# Side-chain requirements at a nanobody interface with a MOSC domain protein

## The starting design

The starting design is a nanobody modelled against a MOSC domain-containing protein from Intrasporangiaceae. Its CDR3 lies along an exposed target strand, while CDR1 and CDR2 face a neighbouring acidic loop.

Target sequence: MNATVSSLYIYPDSDSPGQELDSVDVTPSGPEGNRSKKHAVHLVSVDDYVATHPKANIVLDMDASVLARLVGEVVRLGDCTLRVTQSPSQCAGVYAEVVTPGSIAVDDELQVATA

Starting nanobody: QVQLVETGGGLVQPGGSLRLSCTASGFTIRDFSLRWVRQAPGKGLEWLSGIRKTDGKITYADSVKGRFTISRDNAKNTLYLQMNSLQPDDTAVYFCAAREVVPVGRNIYLYLGTYWGQGTQVTVSS

Residues are numbered sequentially along each chain, without an antibody numbering scheme. Nothing here is measured in a laboratory: the structures are computed, and each effect is judged by how favorably a prediction rates the interface.

In CDR3, Tyr109 pairs its backbone with that of target Asp22 and Ser23, and Tyr111 does the same with target Glu20. Binder Val101, Asn107, Ile108 and Leu110 add contacts around this pairing. Three binder arginines form salt bridges: Arg35 with target Asp107, Arg52 with target Asp108, and Arg99 with target Asp22. Each variant is made from, and compared with, the best design so far, called the template.

## The salt bridges and the CDR3 strand

The first variant combines R52P and R99W, and predicted affinity falls steeply. In the template, Arg52 rests on target Ala105 and pairs with Asp108, while Arg99 pairs with target Asp22. The variant cannot be placed reliably on the target. Losing two positive charges against an acidic surface is a likely cause, and proline may also distort CDR2, but the two changes cannot be separated.

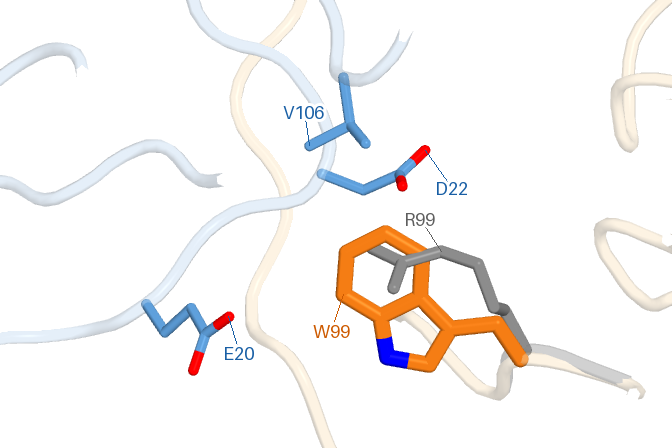
R99W, overlaid on the template's pose near target Glu20, Asp22 and Val106, with the old side chain gray, the new one orange and target residues blue. The close-ups each come from a single predicted structure, whose polar contacts are dashed; the description keeps to bonds found in a majority of the models.

Y111D is predicted to be very harmful. Besides its backbone pairing, binder Tyr111 lays its ring against target Glu20 and Leu21. With aspartate, no dependable binding arrangement emerges. A short, negatively charged side chain probably covers the leucine poorly and is repelled by the glutamate.

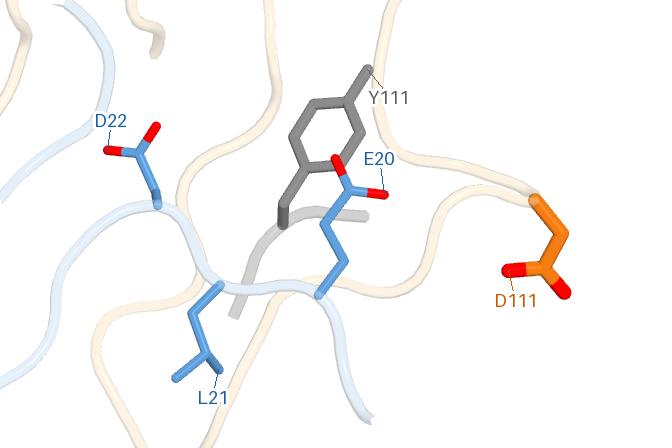
Y111D, overlaid on the template's pose beside target Glu20, Leu21 and Asp22.

At the same position, Y111V underperforms in silico, though less severely. Its placement is also uncertain, so the new contacts cannot be read. Valine is nonpolar and brings no repelling charge, which may explain the milder loss, but it presumably lacks the reach of the tyrosine ring across target Glu20 and Leu21.

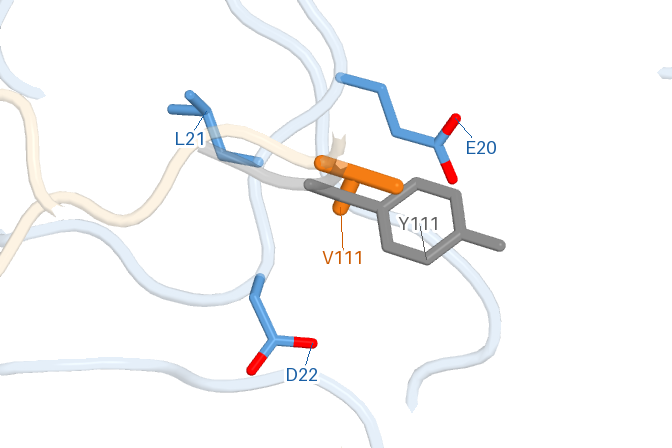
Y111V beside target Glu20, Leu21 and Asp22.

The change I108Q is predicted to boost binding greatly. Binder Ile108 offers only nonpolar contact to target Leu21 and Glu32. Glutamine still lies against Leu21, reaches target Val24, and hydrogen-bonds to the backbone of target Asp25 and Glu32. Binder Tyr109 also gains a backbone hydrogen bond to target Ser23. The site appears to suit an amide, which can both donate and accept hydrogen bonds with exposed main-chain groups. This variant becomes the template.

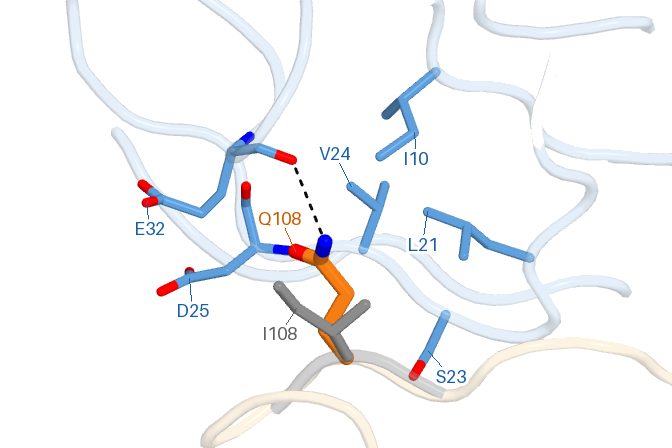
I108Q among target Ile10, Leu21, Ser23, Val24, Asp25 and Glu32.

With V101G and N107Y together, the modelled interface deteriorates sharply. In the template, Val101 touches target Asp22, while Asn107 makes a backbone hydrogen bond to target Ser23 and lies against Asp25 and Ser103. The variant has no well-defined position on the target. Glycine may loosen the loop and tyrosine may crowd the site, and either could account for the result.

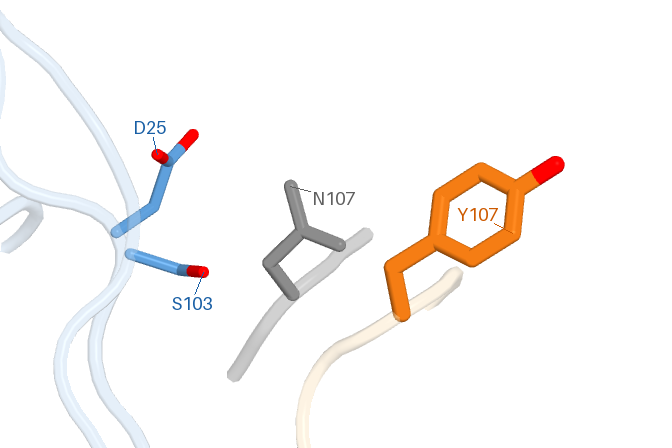
N107Y, overlaid on the template's pose near target Asp25 and Ser103.

Pairing R52M with L110K is predicted to diminish binding substantially. Methionine cannot reproduce the salt bridge from binder Arg52 to target Asp108, and lysine puts a charge where binder Leu110 meets the nonpolar target Leu21. Both are plausible liabilities, but the changes come together and the complex is too uncertain to distinguish them.

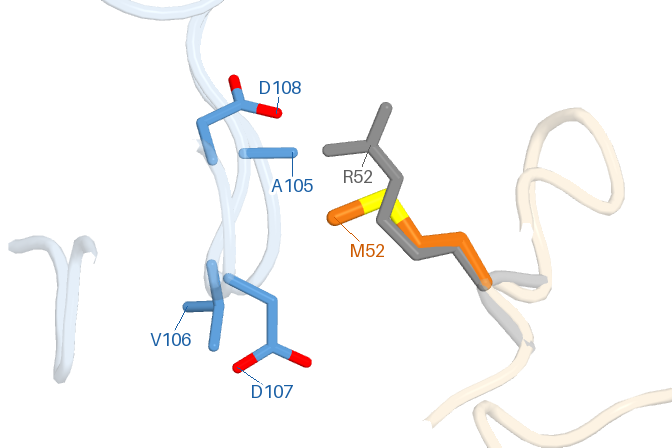
R52M, overlaid on the template's pose beside target Ala105, Val106, Asp107 and Asp108.

## CDR1, CDR2 and the acidic loop

S33H outperforms the template in silico by a wide margin. Binder Ser33 only grazes target Asp22. Histidine hydrogen-bonds to both target Asp22 and Asp107, with its ring against Asp22 and Val106, and binder Thr54 comes into contact with target Ser23. The larger polar side chain seems to fill a gap, linking the target's strand and acidic loop in a way serine is too short to manage. The template now carries His33 and Gln108.

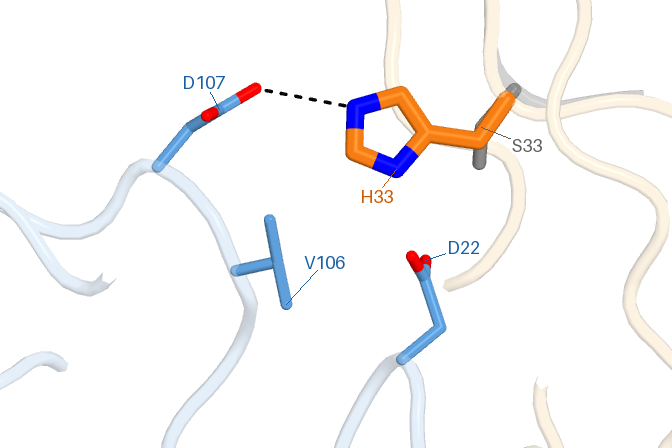
S33H with target Asp22, Val106 and Asp107.

When R52H is combined with Y111A, predicted affinity drops a long way. Binder His52 stays on target Ala105 and hydrogen-bonds to the backbone of Val106, but the arginine's salt bridge to target Asp108 is gone. Binder Ala111 keeps the backbone pairing and touches target Glu20, Leu21 and Asp22, though with a much smaller side chain.

Elsewhere, binder Lys57 and Arg99 gain salt bridges to target Asp108 and Glu20 respectively, binder Asn107 gains a backbone hydrogen bond to target Asp25, and binder Thr54 leaves target Ser23. The new interactions apparently do not make up for removing the arginine, the aromatic ring, or both.

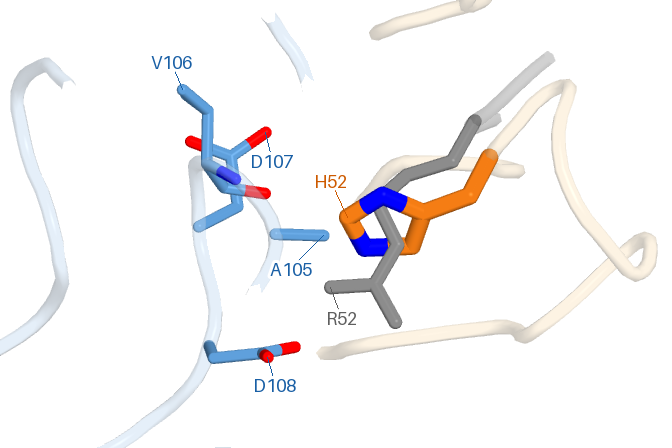
R52H beside target Ala105, Val106, Asp107 and Asp108.

## CDR3 around the backbone pairing

The modelled interface deteriorates greatly with Y109W. Binder Tyr109 holds target Asp22 and Ser23 through backbone hydrogen bonds, which tryptophan could in principle retain, yet the variant finds no convincing placement. The contacts do not explain this, although the larger ring may be hard to accommodate while the backbones stay paired.

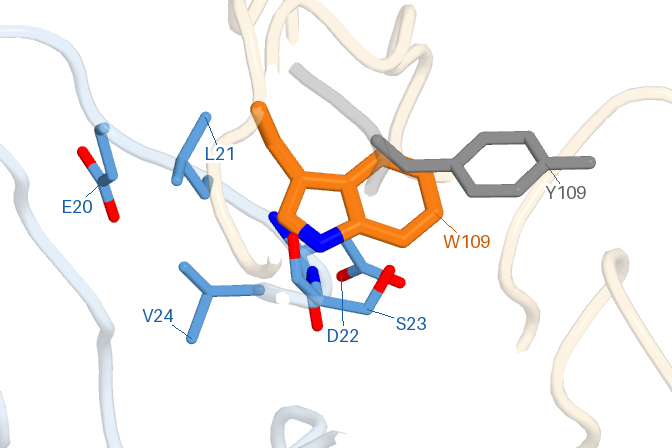
Y109W, overlaid on the template's pose along target Glu20 to Val24.

V101H is predicted to be strongly harmful. Histidine lies against target Asp22, as valine does. Binder Trp47 gains contact with target Thr4 and binder Arg99 with target Val106, while binder Thr54 loses target Ser23. These modest shifts do not readily account for so large a loss. One possibility is that a compact nonpolar residue fits better beside the other binder side chains converging on Asp22.

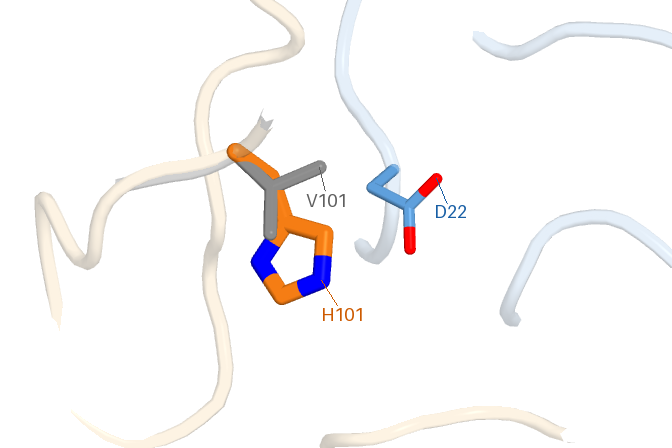
V101H against target Asp22.

A variant carrying N107G and Q108I falls far below the template in silico. Returning to isoleucine removes the amide that bonds to the backbone of target Asp25 and Glu32, and glycine removes the side chain that touches target Ser103. No trustworthy pose results. The earlier comparison at binder position 108 suggests that losing glutamine contributes, while the share due to glycine is unknown.

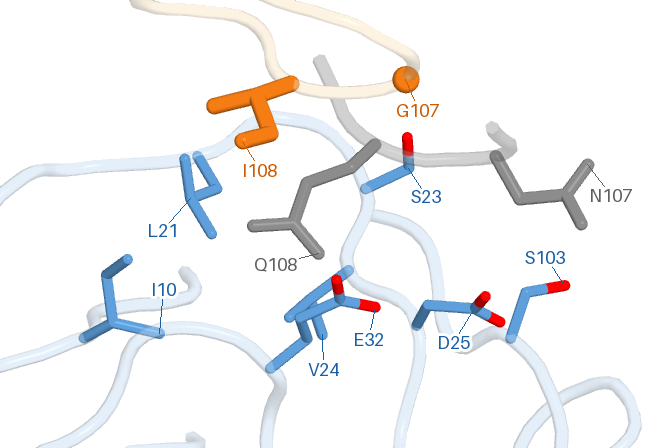
Q108I and N107G, overlaid on the template's pose among target residues including Leu21, Ser23, Asp25, Glu32 and Ser103.

## Polar contacts of CDR1 and CDR3

Predicted affinity falls sharply with R35P. The template's Arg35 forms a salt bridge with target Asp107, and the proline variant cannot be positioned with confidence. Proline removes the charge and may also disturb the nanobody's own strand, so this variant alone does not show which matters more.

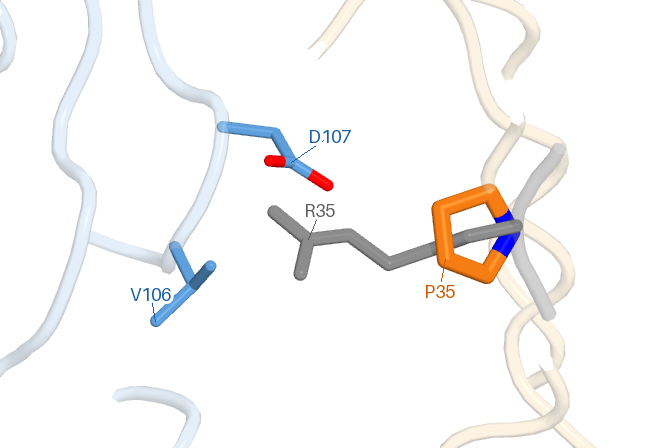
R35P near target Val106 and Asp107.

Q108L is predicted to weaken binding severely. Leucine is close to glutamine in size and could plausibly touch target Leu21 and Val24, but its side chain cannot hydrogen-bond to the backbone of Asp25 or Glu32. The binding geometry becomes uncertain. Since both leucine and isoleucine fare much worse than glutamine, the polar tip is probably what this position needs.

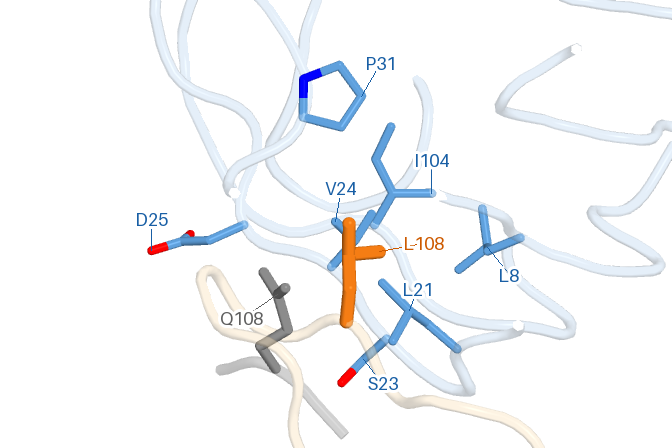
Q108L, overlaid on the template's pose among target residues including Leu21, Val24, Asp25, Pro31 and Ile104.

R35H underperforms heavily in silico, and its position on the target is left unresolved. Histidine avoids the backbone constraints of proline, but it is shorter than arginine and mostly uncharged at neutral pH. Taken together, the two replacements suggest that a long, positive side chain is needed to engage target Asp107.

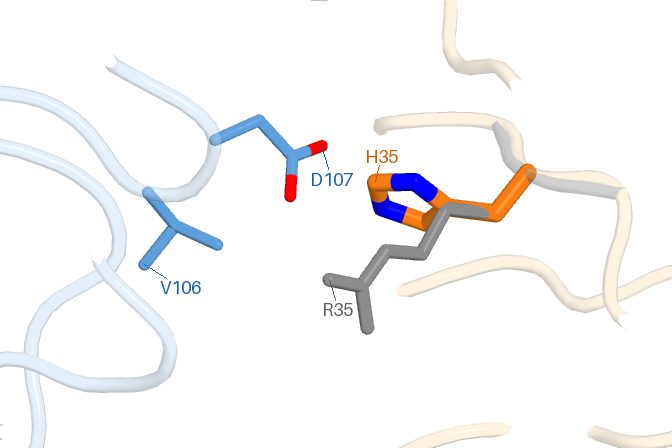
R35H, overlaid on the template's pose near target Val106 and Asp107.

With H33N, the modelled interface becomes much poorer. Asparagine keeps the hydrogen bond to target Asp22 but loses the one to Asp107, along with the ring's packing against Asp22 and Val106. Binder Arg52 also parts from target Ala105 and Asp108, and binder Thr54 from target Ser23. A bond to Asp22 alone thus seems insufficient, and histidine may also help to seat the adjacent CDR2.

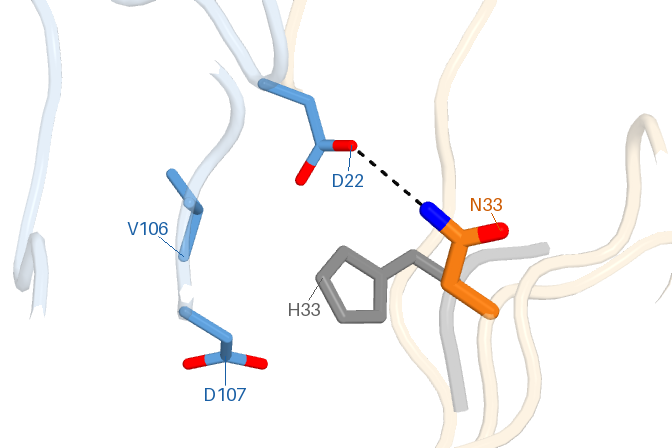
H33N with target Asp22, Val106 and Asp107.

## The CDR2 rim

The combination of T54S and T59V is predicted to be helpful. Binder Thr54 rests on target Ser23, whereas the smaller serine only brushes Asp22, Ser23 and Ala105. Binder position 59 makes marginal contact with target Asp107 as either threonine or valine, and framework Trp47 gains contact with target Thr4. A small adjustment in how the nanobody sits is possible, but the contacts offer no clear explanation and neither change can be credited alone. Both are carried forward.

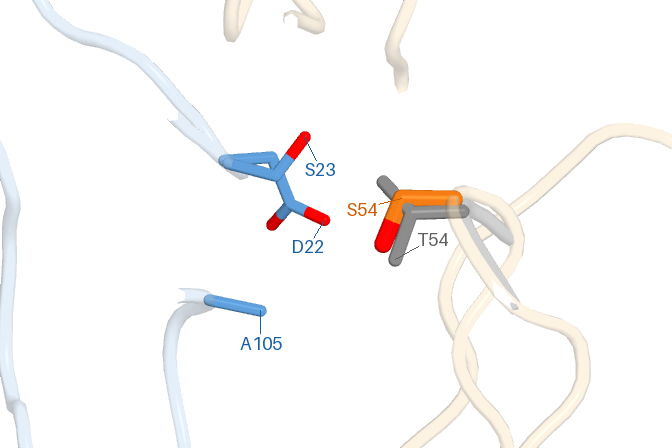
T54S near target Asp22, Ser23 and Ala105.

## The interface as a whole

The best design of the series carries S33H, T54S, T59V and I108Q. It far outperforms the starting design in silico, and its interface is predicted with confidence.

Final nanobody: QVQLVETGGGLVQPGGSLRLSCTASGFTIRDFHLRWVRQAPGKGLEWLSGIRKSDGKIVYADSVKGRFTISRDNAKNTLYLQMNSLQPDDTAVYFCAAREVVPVGRNQYLYLGTYWGQGTQVTVSS

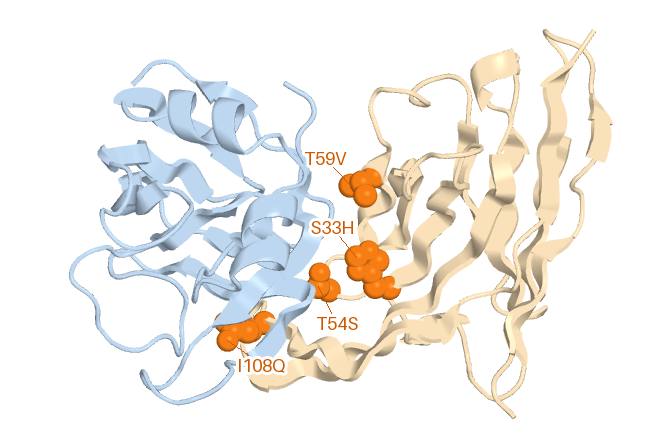
The final complex, with the target pale blue, the binder pale orange and the side chains that differ from the start as orange spheres.

The predictions favor a binder that pairs its CDR3 backbone with the target strand from Glu20 to Ser23. Tyrosine is preferred to the alternatives tried at binder positions 109 and 111, with the latter's ring covering target Glu20 and Leu21. The clearest gains come from polar side chains with the reach to engage separate parts of the target. Binder Gln108 bonds to the backbone of target Asp25 and Glu32, and binder His33 joins target Asp22 to Asp107.

Around these, the predictions favor positive charge against the acidic surface. Binder Arg35, Arg52 and Arg99 meet target Asp107, Asp108 and Asp22 respectively, although only Arg35 is tested on its own. In the final model, binder Lys65 and Arg106 add salt bridges to target Glu109 and Asp25. A compact valine suits binder position 101, and serine at 54 with valine at 59 is favored as a pair.

The single changes to avoid, by these predictions, are isoleucine or leucine at 108, a smaller polar residue at 33, loss of arginine at 35, aspartate or valine at 111, and the bulkier histidine at 101 or tryptophan at 109. Replacements at binder positions 52, 99, 107 and 110 fare poorly only as parts of combined changes, so keeping those residues is prudent, although their individual contributions remain unresolved.